Engineer: The target is a bacterial protein with an antitoxin Xre/MbcA/ParS-like toxin-binding domain: MSALLTEAQRVHDARHLSDRLIAEATGAAPSTARDWLAGRSVPTGSRADRLIELVEITDRLARVMDPEYIPIWLSRPLEVLDDDKPIERLAQGDYRSVAQLIGEIEYGVT

The starting binder is a nanobody: QVQLVESGGGLVQAGGSLRLSCAASGSISSIDYMGWYRQAPGKQRELVAAIADGGSIYYADSVKGRFTLSRDNAKNTVYLQMNSLKPEDTAVYYCNVGDSNDYWGQGTQVTVSS

Modelled complex:
Amino acid sequence: MSALLTEAQRVHDARHLSDRLIAEATGAAPSTARDWLAGRSVPTGSRADRLIELVEITDRLARVMDPEYIPIWLSRPLEVLDDDKPIERLAQGDYRSVAQLIGEIEYGVT
Amino acid sequence: QVQLVESGGGLVQAGGSLRLSCAASGSISSIDYMGWYRQAPGKQRELVAAIADGGSIYYADSVKGRFTLSRDNAKNTVYLQMNSLKPEDTAVYYCNVGDSNDYWGQGTQVTVSS
């Protein structure tokens, strides 16, 4: 199994992201994300890039919040993101703004 | 647009129980999350419990083991069973539902007397 497919399954199973959220973050249809999770296809191009970014973001979130909250946090419009949802920023390729916000959470936890 | 109807608040003695409900109606596309926040006088609003579209449930540490969130998808309704209530649970409880937008209920008062 591709290492990237293994990471997609971990995001789904351990970080509680639905196939719909994975699809949204990567710009894919929900059926395509289900194919990845079943091992029927492998993401390529920008979809692979977005999945790698999603893996990294969810790994960082798991260090600062309960994993069960991760899909909720990603789906909430946040004032600091001009009322965009973090998942929408990831879909646009704006990994940096989401990573910066996570950094603020990491320091604020102390 | 989405409309939220909250019910179940009130006055209860410490150690007692209450059950809150929140029904979402209207132009609902795809619900991202449903849950409850609370705000006590002079405090910031805090998340109490929420359920994500995939079924994962989050609880604040202060309520774990005492509160149980459940969802009836057929009715687009979320319930908060609050057991072993403490005076510090006294707050206005707000239903919160997200789809493409973020919706808030009007709030229901929960008062726990000692």
């Amino acid at each position: 199994m591709s290492a990237l497919l293994t990471e997609a399954q971990r995001v789904h199973d351990a970080r509680h992201l639905s196939d719909r959220l994975i699809a949204e973050a990567t710009g894919a249809a929900p059926s395509t994300a289900r194919d990845w999770l079943a091992g029927r296809s492998v993401p390529t191009g920008s979809r692979a890039d977005r999945l790698i970014e999603l893996v990294e973001i969810t790994d960082r979130l798991a260090r600062v919040m309960d994993p069960e909250y991760i899909p909720i946090w990603l789906s909430r419009p946040l004032e600091v993101l001009d009322d965009d949802k973090p998942i929408e920023r990831l879909a646009q390729g704006d990994y940096r703004s989401v990573a910066q916000l996570i950094g603020e959470i990491e320091y604020g936890v102390t | 647009q989405v409309q939220l109807v909250e019910s179940g608040g009130g006055l209860v003695q410490a150690g007692g129980s209450l059950r809150l409900s929140c029904a979402a109606s209207g132009s609902i596309s795809s619900i991202d999350y449903m849950g409850w926040y609370r705000q006590a006088p002079g405090k910031q609003r805090e998340l109490v419990a929420a359920i994500a579209d995939g079924g994962s449930i989050y609880y604040a540490d202060s309520v774990k083991g005492r509160f149980t969130l459940s969802r009836d998808n057929a009715k687009n309704t979320v319930y908060l069973q609050m057991n072993s209530l403490k005076p510090e649970d006294t707050a206005v409880y707000y239903c919160n539902v997200g789809d493409s937008n973020d919706y808030w209920g009007q709030g229901t008062q929960v008062t726990v007397s000692s």

Residues are numbered sequentially along each chain, without an antibody numbering scheme. How does it sit?

Analyst: Every structure and outcome here is computed from models of the complex, not measured. The nanobody covers a patch of helices and loops. In CDR1, its Asp32 forms salt bridges with target Arg20 and Lys85, while its Tyr33 lies against Ile72, Ser75 and Arg76. In CDR2, its Ala52, Asp53, Ser56 and Tyr58 face the target around His16 to Arg20 and Asp66 to Ile72. From CDR3, Asp99 makes a backbone hydrogen bond with target Lys85, and Asp102 rests on Pro77.

The framework takes part too. Binder Tyr37 hydrogen-bonds to Arg76, Leu47 meets Tyr69, and Lys64 pairs with Asp66, which also has the binder's like-charged Asp61 nearby. We compare each mutant with the reference, the best design so far, beginning with this one.

Engineer: What does A52F in CDR2 do?

Analyst: It is predicted to be very harmful. The binder's Ala52 fits against Pro71 and Ile72 on a target helix, and with phenylalanine there is no reliable pose. These nonpolar neighbors suit a methyl group but probably leave no room for a ring.

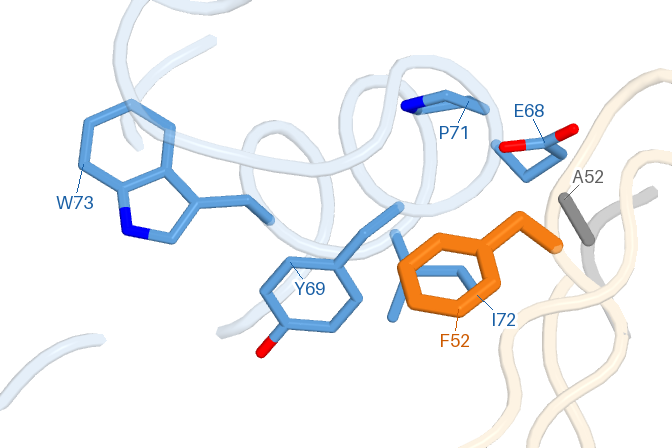
A52F is shown near target Pro71 and Ile72, with the old side chain gray, the new one orange and target residues blue. Each close-up shows one of several predicted models, with close polar atoms joined by dashes; a bond that most other predictions lack is treated as absent in the text.

Engineer: And Y33F, in CDR1?

Analyst: The calculation strongly disfavors it. Tyr33 spans target Ile72, Ser75 and Arg76, whereas the mutant cannot be placed with confidence. Only a hydroxyl is removed, so that group may matter beside the polar serine and arginine. Tyr33 shows no hydrogen bond to the target, though, so the contacts leave the size of the loss unexplained.

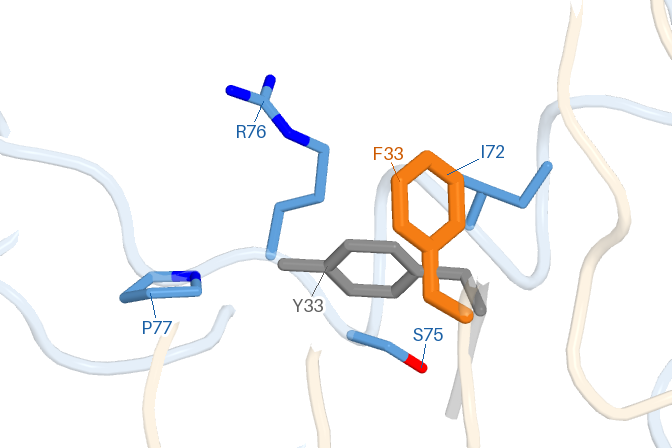
Y33F is shown with target Ile72, Ser75, Arg76 and Pro77.

Engineer: How does S56A in CDR2 compare?

Analyst: It ranks higher and becomes the reference. Ser56 lies against target His16, and alanine keeps that contact while adding one with Glu68. A buried hydroxyl costs energy unless it finds a partner, so a plain methyl group may settle more easily here.

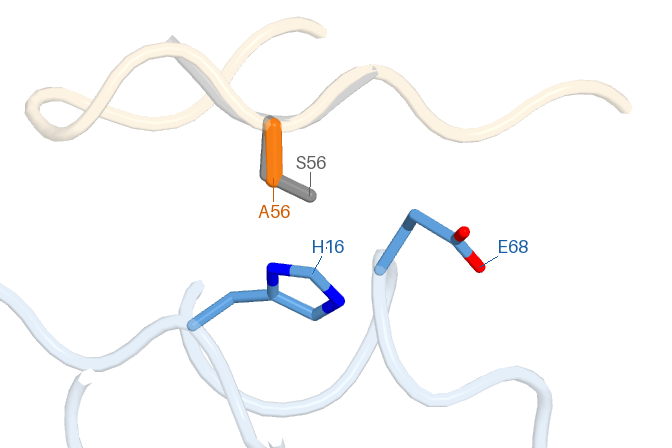
S56A is shown with target His16 and Glu68.

Engineer: What about G54S in CDR2 together with N101K in CDR3?

Analyst: That mutant is predicted to bind more weakly, so the reference stands. Gly54 grazes target Ser18, but serine there holds no lasting contact, nor does position 101 with either side chain. The binder shifts, losing the hydrogen bond from its Asp53 to Ser18 and the packing of its Ala56 on Glu68. Its Asp61 also moves away from target Asp66, but any relief of repulsion seems insufficient.

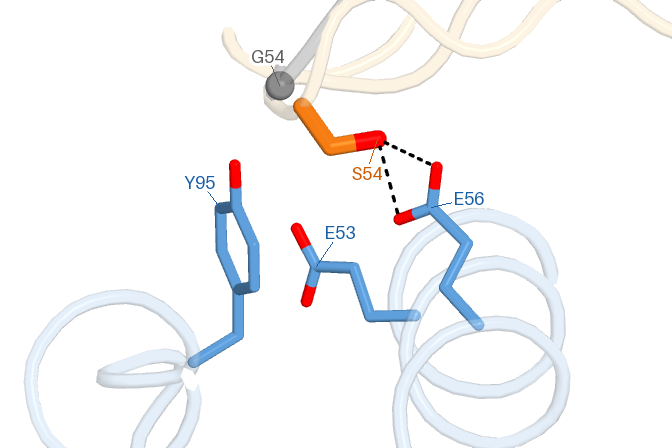
The G54S change is shown with target Glu53, Glu56 and Tyr95.

Engineer: And G54S alone?

Analyst: It ranks far lower than the reference. Again the light touch on target Ser18 disappears and the pose moves. Glycine allows backbone angles that serine handles poorly, so it may be shaping the CDR2 turn. This change can account for the previous loss by itself, and N101K may even have softened it.

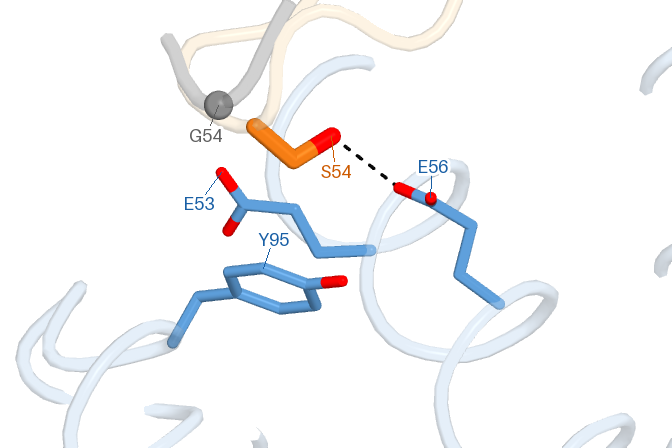
G54S is shown with target Glu53, Glu56 and Tyr95.

Engineer: Suppose we combine Y33D with S100P in CDR3.

Analyst: The pair is predicted to destabilize the complex severely. The ring that covers target Ile72, Ser75 and Arg76 gives way to a short acid, and Ser100, which only skims Lys85, becomes a backbone-restricting proline. No dependable pose emerges, and either change could be responsible.

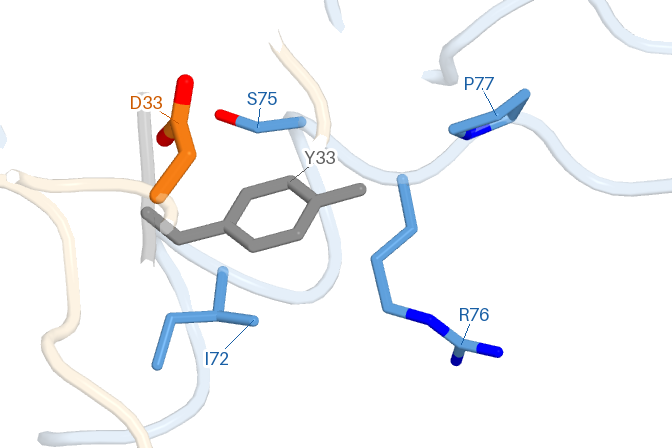
The Y33D change is shown with target Ile72, Ser75, Arg76 and Pro77.

Engineer: What happens with D53S in CDR2?

Analyst: Much weaker binding is predicted. The binder's Asp53 hydrogen-bonds to target Ser18 and forms a salt bridge with Arg20. Serine is shorter and neutral, and the model no longer settles on a placement. That suggests the carboxylate anchors this side of the interface.

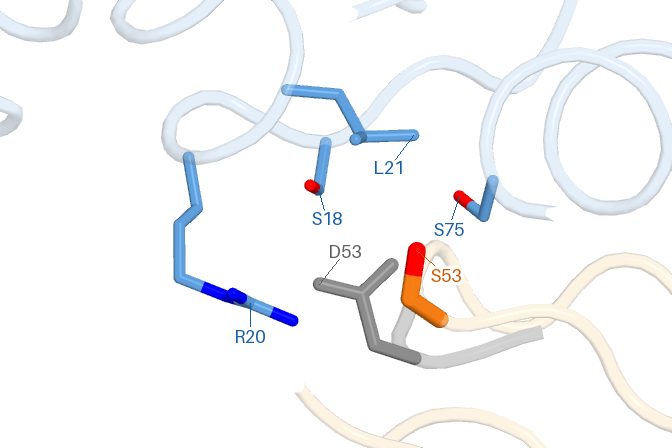
D53S is shown with target Ser18, Arg20, Leu21 and Ser75.

Engineer: How does A52L fare?

Analyst: It is heavily disfavored by the calculation. Alanine's fit against target Pro71 and Ile72 is replaced by an uncertain pose. Leucine and phenylalanine are both hydrophobic but differ in shape, so their shared bulk is the likely problem.

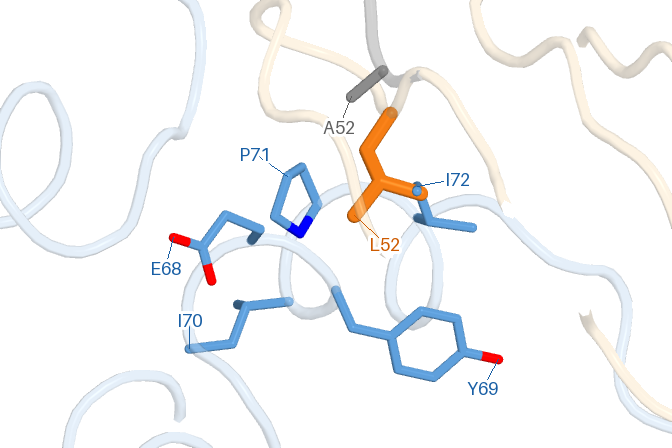
A52L is shown with target Glu68, Tyr69, Pro71 and Ile72.

Engineer: What of Y33E with A50D in CDR2?

Analyst: Together they are predicted to be very harmful. In the reference, Tyr33 lies on target Ile72, Ser75 and Arg76, and Ala50 just reaches Ile72. The mutant has no trustworthy pose. Glutamate could in principle pair with Arg76, but acids beside the nonpolar Ile72 would be costly to strip of water. We cannot divide the blame.

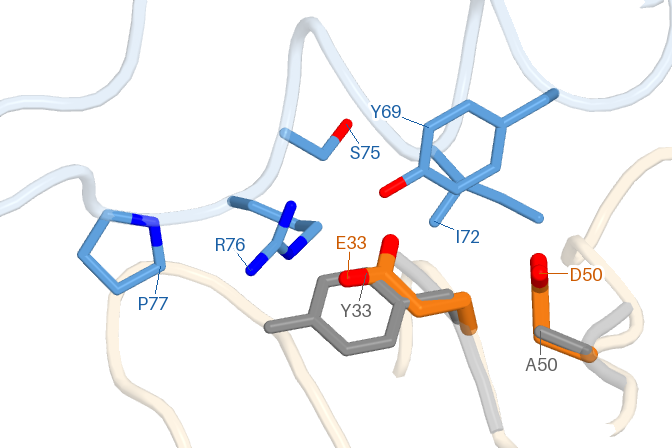
Y33E and A50D are shown with target Tyr69, Ile72, Ser75 and Arg76.

Engineer: Take S30Y in CDR1 with Y58S in CDR2.

Analyst: This mutant ranks far lower. Ser30 has only a glancing contact with target Arg20, while Tyr58 stretches across Asp66, Glu68 and Tyr69. With both changed, the binder's position is unresolved. Serine cannot cover what the Tyr58 ring does, which is a plausible cause, but new bulk at position 30 could also interfere.

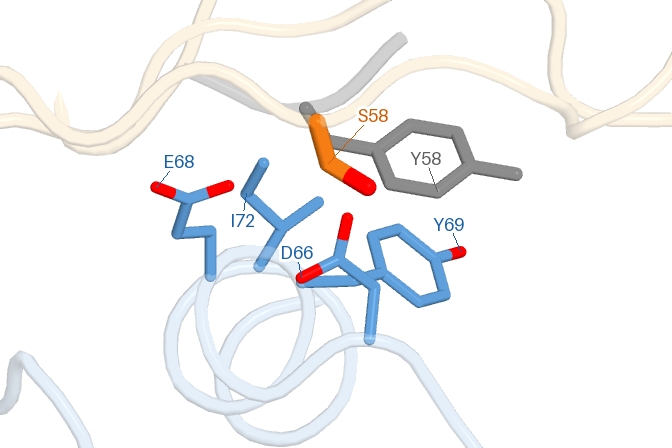
The Y58S change is shown with target Asp66, Glu68, Tyr69 and Ile72.

Engineer: And D53K with Y58M?

Analyst: They are predicted to destabilize the complex greatly, and no clear pose remains. Lysine puts a positive charge where Asp53 engages target Ser18 and the positive Arg20. Methionine offers a flexible chain where a flat ring meets Asp66, Glu68 and Tyr69. The charge reversal fits the D53S result, but neither change is isolated here.

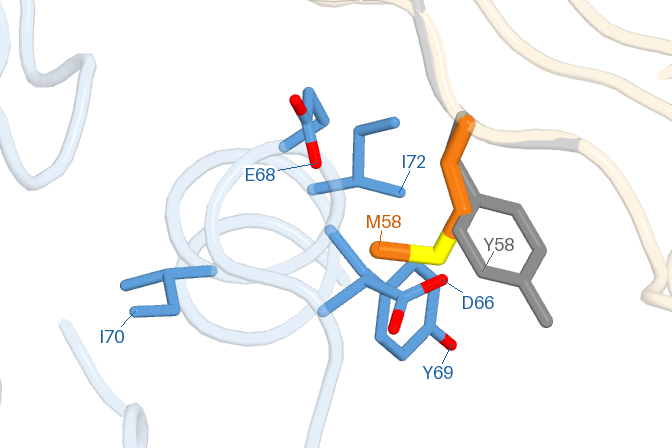
The Y58M change is shown with target Asp66, Glu68, Tyr69 and Ile72.

Engineer: What does the calculation make of Y33M with D53T?

Analyst: It disfavors them, and the binder adopts a different pose. Met33 now lies against target Gly45 and Asp49 instead of Ile72, Ser75 and Arg76. Thr53 gives up the links to Ser18 and Arg20 and hydrogen-bonds to Asp49, through both backbone and side chain. These contacts belong to another surface, so they are no evidence that either residue suits the original site.

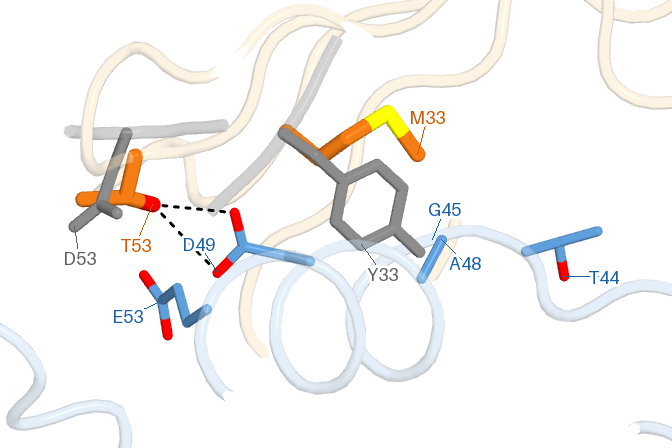
Y33M and D53T are shown with target Thr44, Gly45, Ala48 and Asp49.

Engineer: How about G98V with N101K, both in CDR3?

Analyst: The pair is predicted to be helpful, and it joins S56A in the reference. Gly98 has no consistent contact, whereas valine lightly touches target Ser75, Pro77 and Lys85. Position 101 still makes no stable contact. Elsewhere, binder Ser30 now packs against Arg20, and Ala50 takes over from Ala52 against Ile72. Valine may fill a gap or steady the loop, but without a mutant carrying it alone, the credit stays shared.

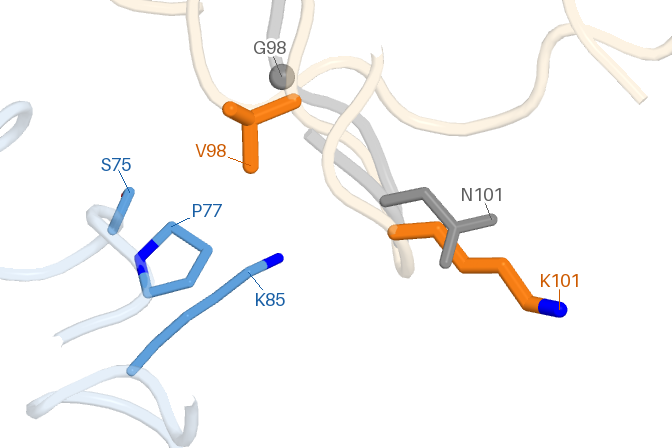
G98V and N101K are shown with target Ser75, Pro77 and Lys85.

Engineer: What does A56K do on that background?

Analyst: It is predicted to bind more weakly, so alanine stays. Lysine lies against the same target residues, His16 and Glu68, and gains no salt bridge with the glutamate. The contacts do not explain the drop. Since alanine outranks both serine and lysine, the spot may prefer something small and nonpolar.

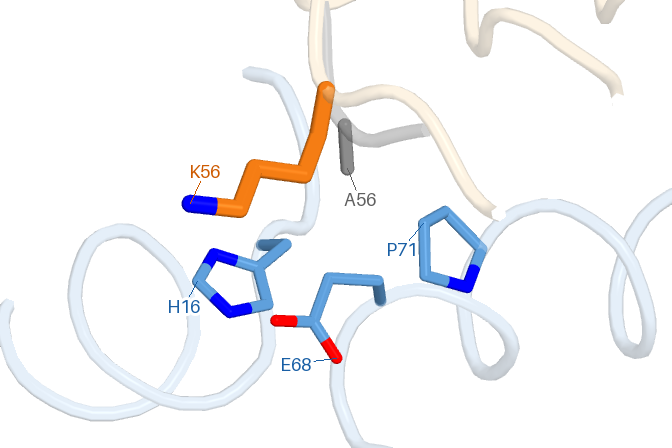
A56K is shown with target His16, Glu68 and Pro71.

Engineer: And A50W?

Analyst: The calculation disfavors it sharply. Ala50 now sits directly against target Ile72, and tryptophan leaves the binder without a convincing placement. The large ring probably cannot fit. The earlier mutant containing A50D also ranks far lower, consistent with a snug, nonpolar spot.

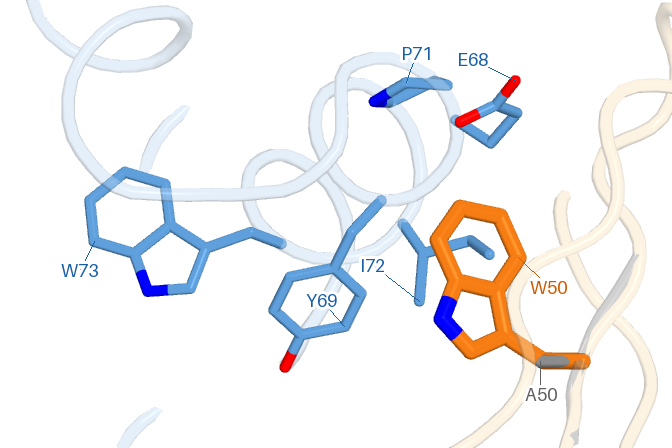
A50W is shown with target Tyr69, Pro71, Ile72 and Trp73.

Engineer: What about D53S together with A56S?

Analyst: That combination is predicted to be very harmful, and its pose is undetermined. It removes the acid that holds target Ser18 and Arg20 and restores the hydroxyl beside His16 and Glu68. Serine ranks lower at each position separately on earlier backgrounds, and the newer CDR3 does not make up for them.

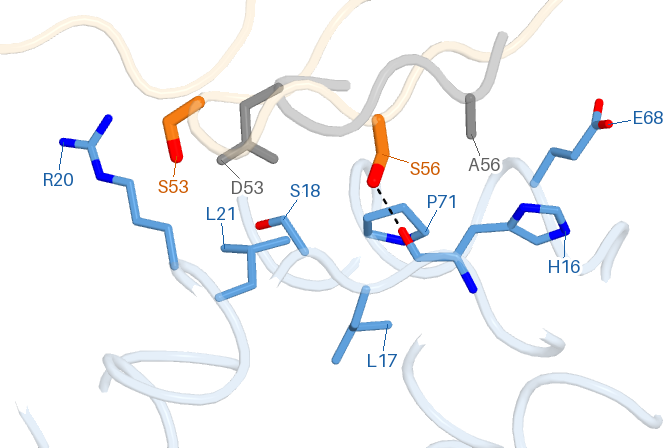
D53S and A56S are shown with target His16, Ser18, Arg20 and Glu68.

Engineer: And S30F with I57N in CDR2?

Analyst: They rank far lower than the reference. Ser30 rests on target Arg20, Ile57 only brushes Glu68, and the mutant yields no reliable arrangement. A ring at position 30 might crowd the arginine that binder Asp32 and Asp53 both pair with. That would also fit the mutant containing S30Y, but each comes with another change, so the cause remains open.

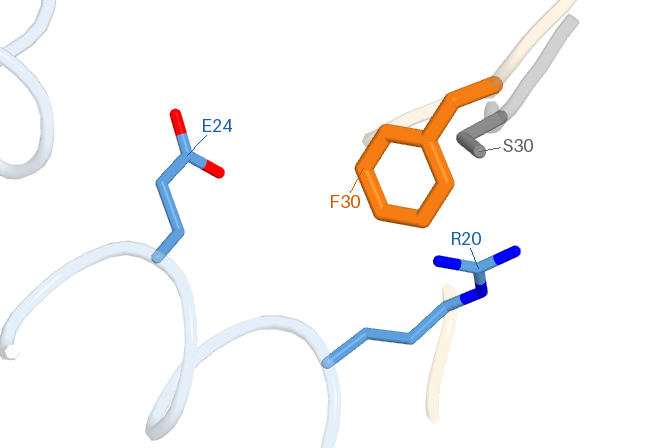
The S30F change is shown with target Arg20 and Glu24.

Engineer: Which design comes out best overall?

Analyst: The one carrying S56A, G98V and N101K. It ranks far higher than the start, though its predicted interface is only moderately confident. Its sequence is: QVQLVESGGGLVQAGGSLRLSCAASGSISSIDYMGWYRQAPGKQRELVAAIADGGAIYYADSVKGRFTLSRDNAKNTVYLQMNSLKPEDTAVYYCNVVDSKDYWGQGTQVTVSS

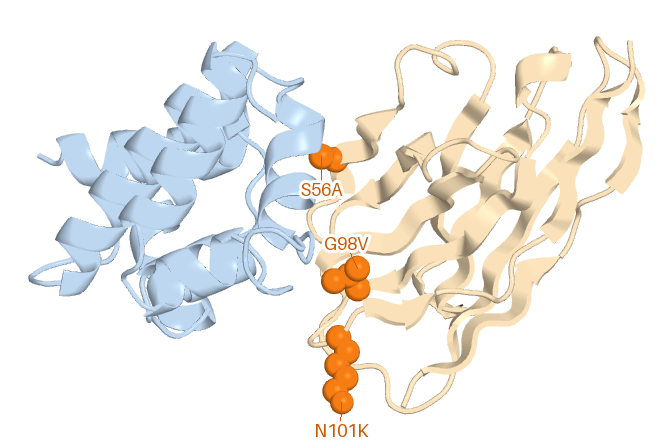
The whole final complex is shown with the target pale blue, the binder pale orange and the side chains that differ from the start as orange spheres.

Engineer: So what does this target want from a binder?

Analyst: The predictions favor acids facing its basic residues: binder Asp53 for Arg20 and nearby Ser18, and Asp32 for Arg20 and Lys85. They favor tyrosine at binder position 33, over target Ile72, Ser75 and Arg76, where even phenylalanine ranks far lower. Tyr58 against target Asp66 and Tyr69 looks worth keeping too, although it is only changed in combinations. Asp32 and the framework contacts from Tyr37, Leu47 and Lys64 persist in the final model but are never varied.

Around those anchors, the predictions favor small side chains: alanine at binder positions 50 and 52 against target Ile72 and Pro71, alanine at 56 beside His16 and Glu68, and glycine at 54. In CDR3, they favor Val98 and Lys101 as a pair. They argue against bulk at 50 or 52, serine or lysine at 56, losing the negative charge at 53 and, less certainly, an aromatic ring at 30.